Target, a nucleotidyltransferase domain-containing protein from Ignisphaera aggregans: MGKAKSAVESQREALKKVLEFVEEVQIKLRERGFIVREAYIVGSRARGDYTNESDTDIALVVDGVEELNILERLSLIKDILKPKIDVRIYSTKEWYSETSAWIKELKKEAKLLPIEK

Starting design, a 92-residue minibinder: NLDDEDLRRIIEITVRLFRNRDGNPVILILVKDEDADSVEEFLILYVIDGEEVEDLEEVLYIAQRIVQKIIKKALDDDANVKLYIYDDLDDQ

A model of the two together, with the target as the first chain:
Amino acid sequence: MGKAKSAVESQREALKKVLEFVEEVQIKLRERGFIVREAYIVGSRARGDYTNESDTDIALVVDGVEELNILERLSLIKDILKPKIDVRIYSTKEWYSETSAWIKELKKEAKLLPIEK
Amino acid sequence: NLDDEDLRRIIEITVRLFRNRDGNPVILILVKDEDADSVEEFLILYVIDGEEVEDLEEVLYIAQRIVQKIIKKALDDDANVKLYIYDDLDDQ
Repeated sequence: MGKAKSAVESQREALKKVLEFVEEVQIKLRERGFIVREAYIVGSRARGDYTNESDTDIALVVDGVEELNILERLSLIKDILKPKIDVRIYSTKEWYSETSAWIKELKKEAKLLPIEK
Repeated sequence: NLDDEDLRRIIEITVRLFRNRDGNPVILILVKDEDADSVEEFLILYVIDGEEVEDLEEVLYIAQRIVQKIIKKALDDDANVKLYIYDDLDDQ
């Protein structure tokens, strides 16, 4: 019978898995000519109200995907999705625009991830 | 010369986004699961039942979350996923 994982330990493990996942996404997208500019943790793990069982929500800011809707962007990486990681892809243009209430609210909680260039 | 990916069953996900006659967004997701011993089709029909979801961004976000969950389950079952997207929200 294993011991219960602390909230800090759970967050550290979630962060490690997210960084590994983002690296995989960067490779996959680069093969198709798309560049990940930024990655953020969002949702409960960004706000600090997560549990050990919480998914890790990430938002990726990607150059070149303006012609694709969010479902078509998901399709680009469908084969490498991980359980416990929810991902969504925004274009650089829409992320930095003032036109989306959804993105404005998301940016208030977003925490920047250290990704390789 | 077959590898494990060539032998895995295929989960086919078709997503249609359109507005019904009342102007409400509809998300139709068809999931076809083919098993090696017999052909089995799974149909999952998702309808936003008249609750007002007027923002295209919100409709697409909802669909994205549902589709992502289905894909993750298929991958956990070691299946190949084909995803087809038909976005007709602007067509009346």

The site combines a helical stretch of the target (I70, L71, E72, L74, S75), a loop (K78, D79, L81, K82, P83) and a strand (I85 to R88), with W102 to one side. The binder meets it mainly with its helix and fourth strand. Below, target residues are labelled as such, and all others belong to the binder.

All structures and binding changes here are computed predictions, not measurements. Each mutant is compared with the parent sequence, the best design up to that point.

## Mutant 1: I66L/D78G/D91E

I66 is in the helix and D78 and D91 are in loops, none in steady contact with the target. The predicted effect is neutral for binding, and the parent sequence stays. The replacements also stay clear of the target, which probably explains the tolerance.

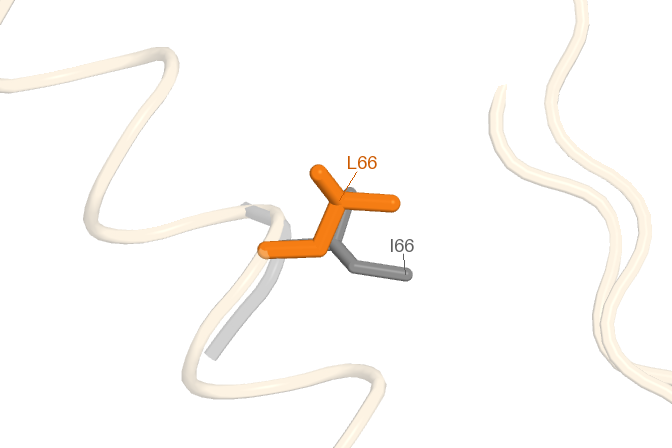
I66L with no target residue near enough to draw; in all close-ups the old side chain is gray, the new one orange and target residues blue. Throughout, dashed lines are the polar contacts of just the one model drawn; the text goes by what most predictions agree on, which may be fewer bonds.

## Mutant 2: Q64L/L75F

In the helix, Q64 lies against target I70 and L74, and L75 against target D79 and L81. This variant is modelled to bind far worse and is dropped. It has no reliable docked structure. Losing the polar amide at 64 or crowding the target loop with a ring at 75 could be responsible.

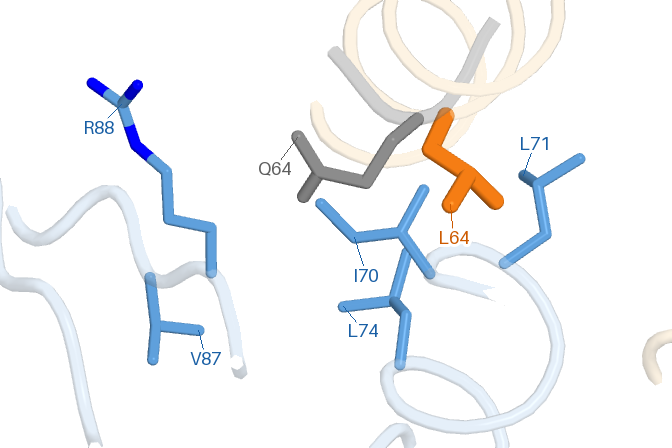
Q64L laid onto the parent pose, with target I70, L71, L74, V87 and R88.

## Mutant 3: D55A/V67N/Q68F

Loop residue D55 grazes target W102. In the helix, V67 touches target L71 and L74, while Q68 touches target L74, L81 and D86 and hydrogen-bonds to the target V87 backbone. In the predictions, these mutations severely compromise binding and are discarded. No placement is trustworthy. Asparagine is a polar partner for leucines, and phenylalanine cannot make the side-chain hydrogen bond, so either may contribute.

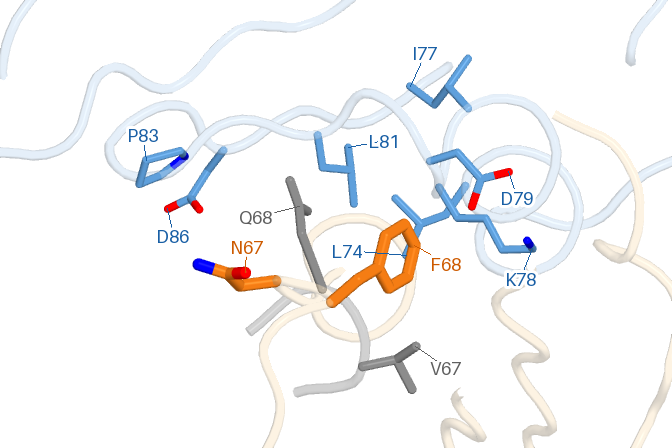
Q68F and V67N laid onto the parent pose, with target residues including L74, L81 and D86.

## Mutant 4: D55E/Q64R/Q68E

D55 skims target W102, while both glutamines meet target L74 and Q68 bonds to the target V87 backbone. This binder is expected to bind far less avidly than the parent sequence, which stays. It docks differently, with none of the new residues in steady contact. Charges may be hard to bury beside target L74, and E68 could also repel target D86.

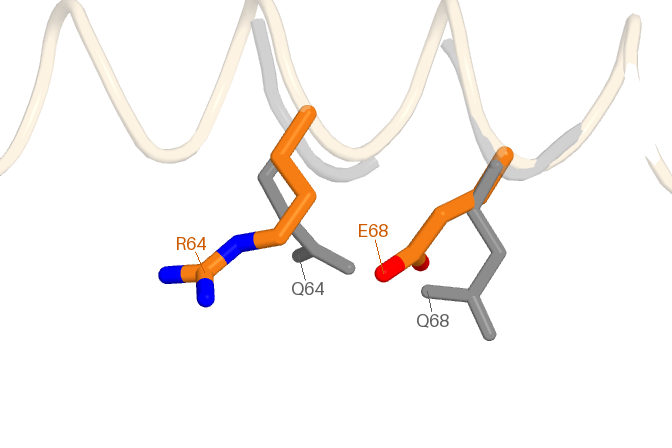
Q68E and Q64R, with the old binder laid onto the new pose and no target residue near enough to draw.

## Mutant 5: Q68V/I85L

Q68 reaches across target L74, L81, D86 and V87, and I85, on the fourth strand, rests against target L71 and E72. The prediction suggests poorer binding, so neither mutation is kept. L85 preserves its neighbors, but V68 retains only target L74 and loses the backbone hydrogen bond, making it the likelier cause. Elsewhere, L60 gains target I70, while L17, E57 and E58 lose contacts.

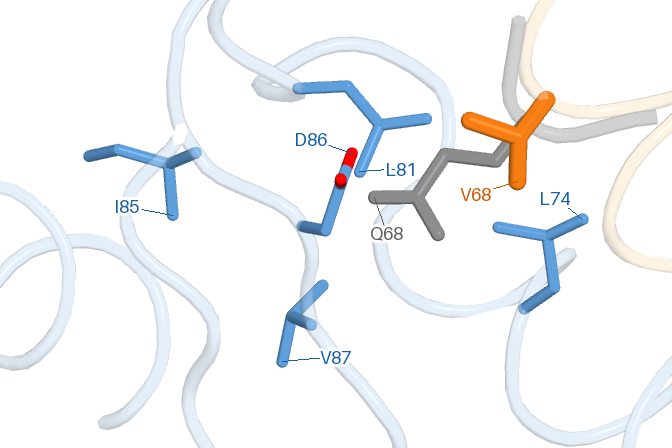
Q68V with target L74, L81, I85, D86 and V87.

## Mutant 6: E58M/Y61V

Early in the helix, E58 touches target W102 and Y61 touches target R88. The computed effect is neutral for binding, leaving the parent sequence in place. M58 still meets the tryptophan, while the shorter V61 only brushes the arginine. Either that contact matters little here or methionine compensates.

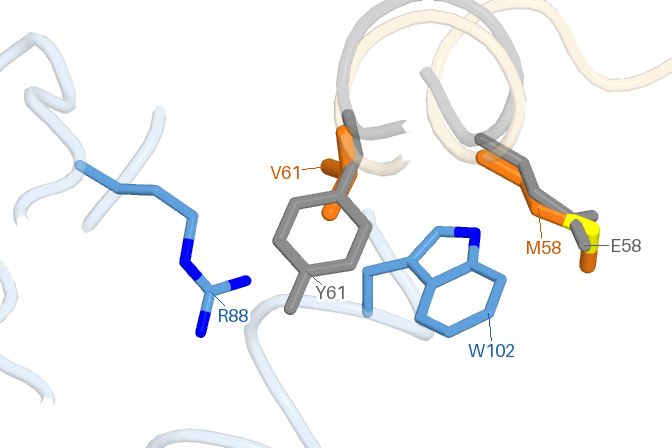
Y61V and E58M with target R88 and W102.

## Mutant 7: E57M/A63Q

In the helix, E57 hydrogen-bonds to target S100 and touches target W102, and A63 sits against target L71. The variant is predicted to bind worse and is dropped. M57 gives up those partners and only grazes target E94, and Q63 has little contact with target L71. These losses plausibly outweigh a new contact between I71 and target L74.

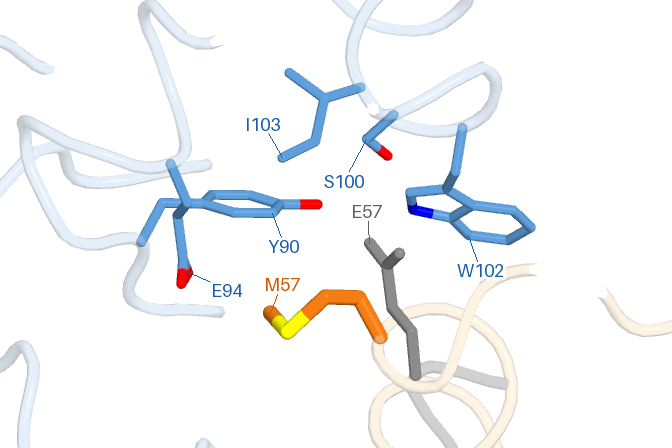
E57M with target Y90, E94, S100, W102 and I103.

## Mutant 8: R65A/K82R

Neither R65 in the helix nor K82 on the fourth strand holds a contact with the target. As modelled, the pair appears to boost binding, and this mutant becomes the parent sequence.

The replacements do not engage the target either, but other residues shift. Y61 gains target I70 and Y90, and Q64 gains a hydrogen bond to the target V87 backbone. L17 leaves target L71, and V67 leaves target L74. The helix may seat better, though neither mutation can be credited alone.

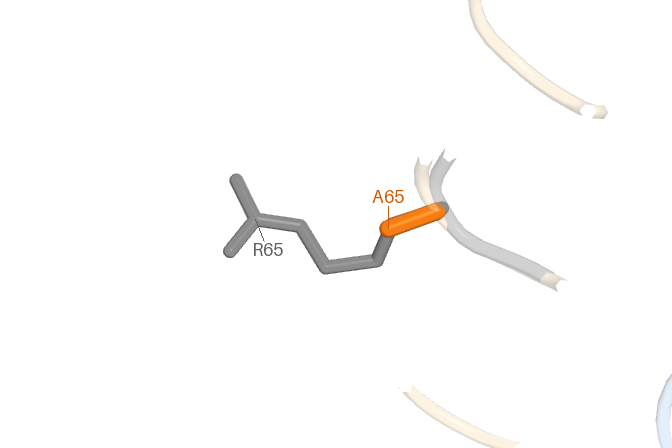
R65A with no target residue near enough to draw.

## Mutant 9: E58A/V67I/V81W

E58 now has no lasting contact, V67 touches target L71, and V81 on the fourth strand makes a backbone hydrogen bond to target K78. This binder should, by prediction, bind less avidly than the parent sequence and is set aside. A58 meets target W102, I67 keeps target L71, and W81 lies against target K78 without the bond. Despite some gains elsewhere, Y61 loses target I70 and Y90, suggesting that the added bulk shifts the helix.

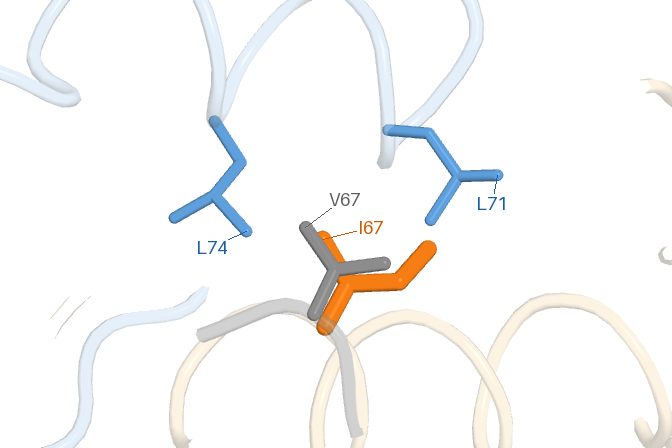
V67I with target L71 and L74.

## Mutant 10: Q64Y/L75V/V81P

Q64 touches target I70, L71 and L74 and bonds to the target V87 backbone. L75 meets target D79 and L81, and V81 bonds to target K78. Modelling suggests poorer binding, and the parent sequence stays. Y64 and P81 preserve the hydrogen bonds, and Y64 adds target R88, but V75 scarcely reaches the target loop. That shortfall may matter, as may Y61 losing target Y90 and A63 losing target L71.

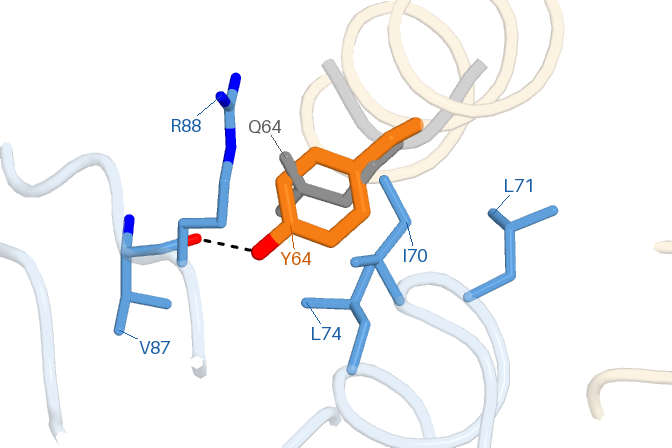
Q64Y with target I70, L71, L74, V87 and R88.

## Mutant 11: F18R/L75V

F18, on the first strand, is away from the interface, while L75 rests on target D79 and L81. The predicted effect is unfavorable for binding, so both mutations are dropped. R18 makes no steady contact, and V75 again only skims the loop, at target K78 and L81. Valine is probably too short here, although arginine at 18 could also disturb the binder's fold.

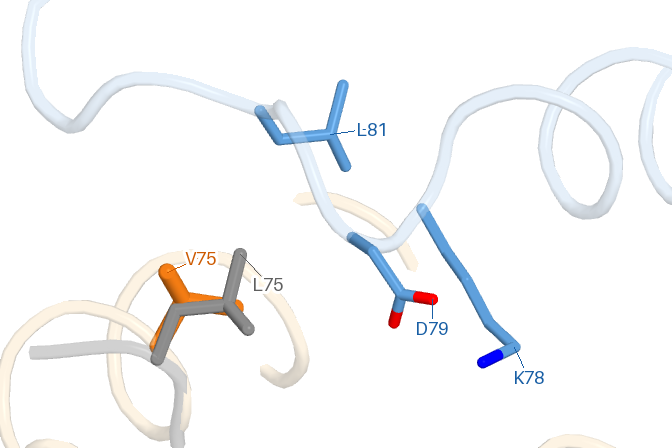
L75V with target K78, D79 and L81.

## Mutant 12: E58L/L83F

E58 has no firm partner, and L83 on the fourth strand touches target S75. This variant is computed to bind worse and is not kept. L58 gains target W102 and F83 adds target K78, but Y61 loses target I70 and Y90, and L60 loses target N69. As in mutant 9, new contacts at the edges seem to come at the helix's expense.

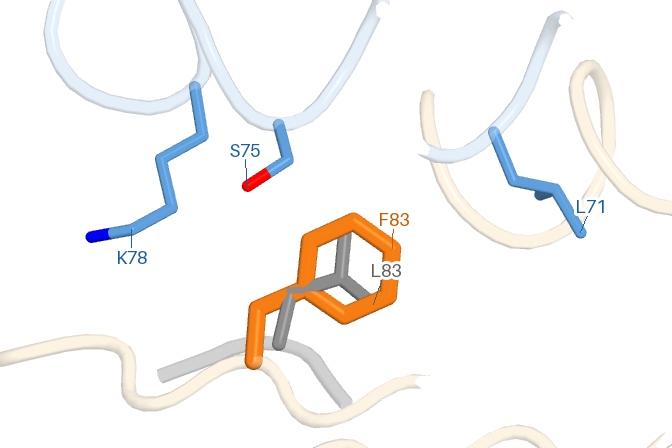
L83F with target L71, S75 and K78.

## Mutant 13: E57V/E58K/Q68K

E57 lightly touches target S100 and W102, and E58 has no stable contact. Q68 meets target L74 and D86 and bonds to the target V87 backbone. In the predictions, the combination badly compromises binding and is discarded. No dependable complex emerges. Lysine may be a poor substitute for the neutral amide at 68, even near target D86, but the other mutations could contribute.

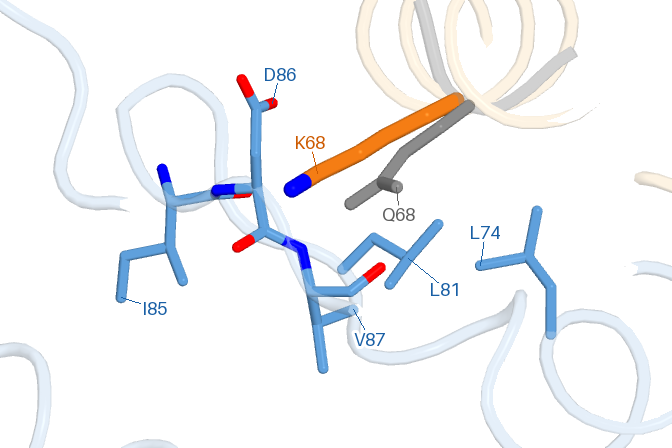
Q68K laid onto the parent pose, with target L74, L81, I85, D86 and V87.

## Mutant 14: Y61D/A63E/L83W

Y61 spans target I70, R88, Y90 and W102, A63 touches target L71, and L83 touches target S75. This binder is expected to bind much less avidly than the parent sequence, which stays. Its docking is uncertain. Acids facing largely hydrophobic surface are a plausible cause, as is the bulk of W83.

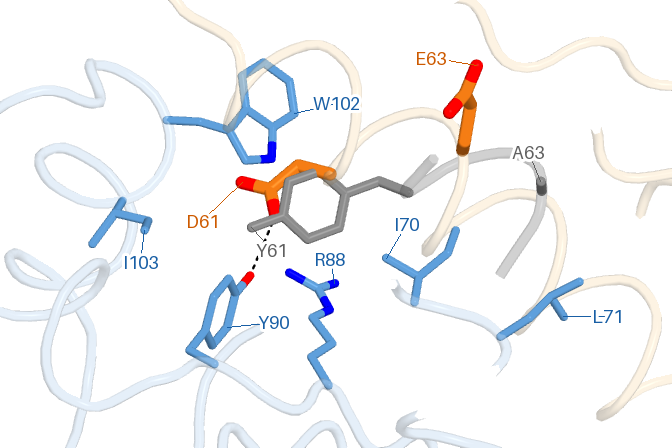
Y61D and A63E with target I70, L71, R88, Y90, W102 and I103.

## Mutant 15: Y61V/V81H

Y61 lies among target I70, R88, Y90 and W102, and the V81 backbone bonds to target K78. The prediction points to far poorer binding, and the mutant is dropped. It finds no convincing pose. Y61V was tolerated alongside E58M in mutant 6, so either the tyrosine matters more now that its contacts are broader, or H81 does the damage.

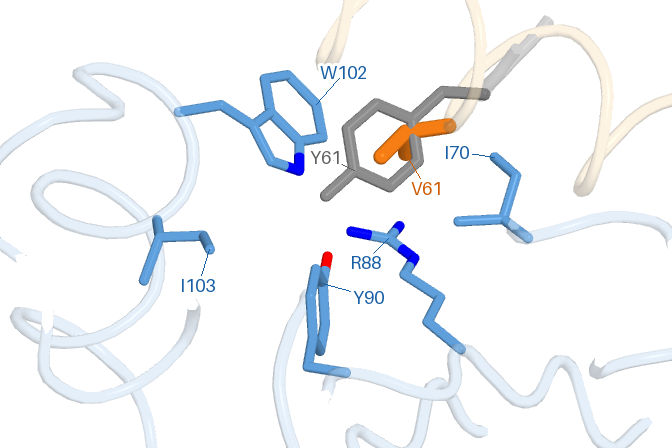
Y61V with target I70, R88, Y90, W102 and I103.

## Mutant 16: E54A/K72H/I85S

Loop residue E54 is off the interface. K72, in the helix, touches target K82 and P83, hydrogen-bonds to the target I85 backbone and forms a salt bridge with target D86. The binder's I85 covers target L71 and E72. The computed effect is strongly unfavorable for binding, and nothing is kept. No reliable structure results. Histidine lacks lysine's reach and dependable charge, and serine offers little hydrophobic surface, so both are suspects.

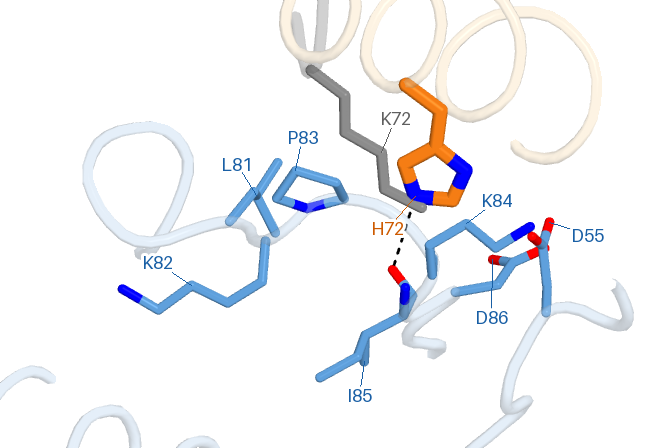
K72H with target residues including K82, P83, I85 and D86.

## Mutant 17: E54K/Q64M/K72I

E54 has no target partner. Q64 and K72 bond to the backbone of target V87 and I85 respectively, and K72 also pairs with target D86. The variant is predicted to bind worse and is dropped. K54 stays clear, M64 touches target I70, L74 and R88, and I72 touches target L81, K82 and P83. The hydrogen bonds and salt bridge are gone, and hydrophobic contact apparently does not replace them.

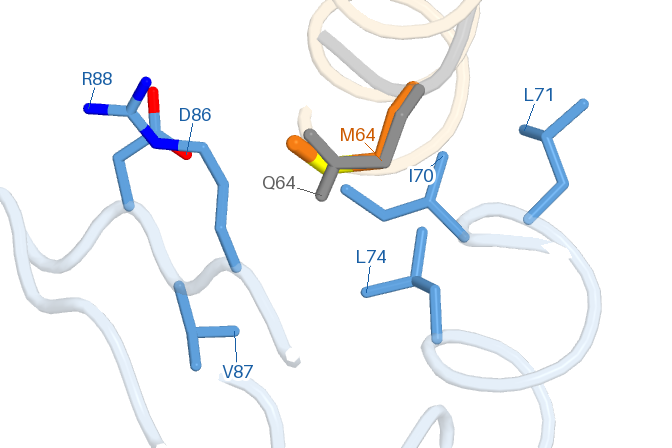
Q64M with target I70, L71, L74, D86, V87 and R88.

## Mutant 18: Q64F/K72D/I85V

Q64 and K72 tie the helix to the target strand, and I85 lies against target L71 and E72. As modelled, these mutations sharply compromise binding, so the parent sequence stays. The binder cannot be placed reliably. F64 has no polar group for the hydrogen bond, D72 would face the like charge of target D86, and V85 is smaller. Any of these may contribute.

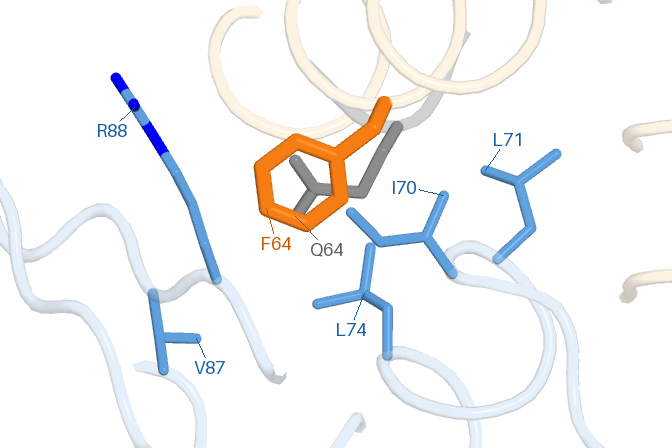
Q64F laid onto the parent pose's site, with target I70, L71, L74, V87 and R88.

## Mutant 19: L56N/Q64H/D76A

Helix residues L56 and D76 make no steady contact. Q64 touches target I70, L71 and L74 and bonds to the target V87 backbone. This binder is expected to bind more avidly than the parent sequence and replaces it.

H64 keeps the hydrogen bond and target I70 and L74, trading target L71 for R88, while I71 gains target L74. Histidine may suit this spot by combining a compact ring with a polar group. N56 and A76 remain off the interface, but indirect contributions cannot be excluded.

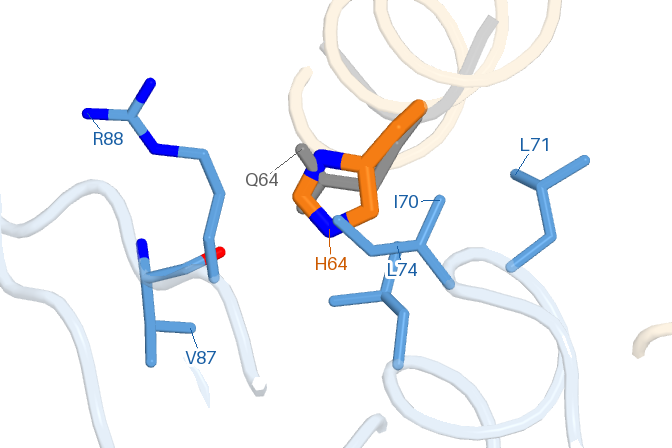
Q64H with target I70, L71, L74, V87 and R88.

## What the target wants

The best design is mutant 19, which carries L56N/Q64H/R65A/D76A/K82R. It is predicted to bind better than the start, with a confidently modelled interface.

Final sequence: NLDDEDLRRIIEITVRLFRNRDGNPVILILVKDEDADSVEEFLILYVIDGEEVEDNEEVLYIAHAIVQKIIKKALADDANVRLYIYDDLDDQ

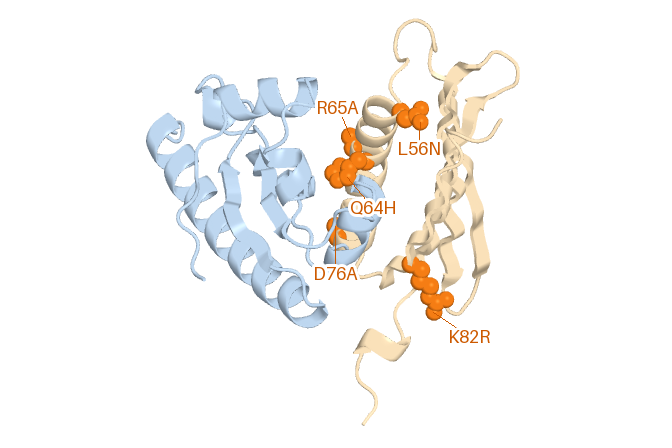
The final complex, with the target pale blue, the binder pale orange and side chains that differ from the start as orange spheres.

The predictions favor polar anchors along the target strand: histidine or glutamine at 64 and glutamine at 68 for the target V87 backbone, and lysine at 72 for the target I85 backbone and D86. Every mutant that replaces Q68 or K72 fares worse, though always with other mutations present.

Around these anchors they favor hydrophobic side chains. L60, V67, I71 and I85 cover target L71 and L74, Y61 meets target I70, Y90 and W102, and L75 reaches target D79 and L81. On the fourth strand, V81 supplies a backbone bond to target K78 and L83 meets target S75.

The predictions argue against purely hydrophobic replacements for the anchors, new charges near target I70, L71 and L74, a shorter side chain at 75, and large rings at 81 or 83. Since every mutant combines mutations, these preferences remain inferences.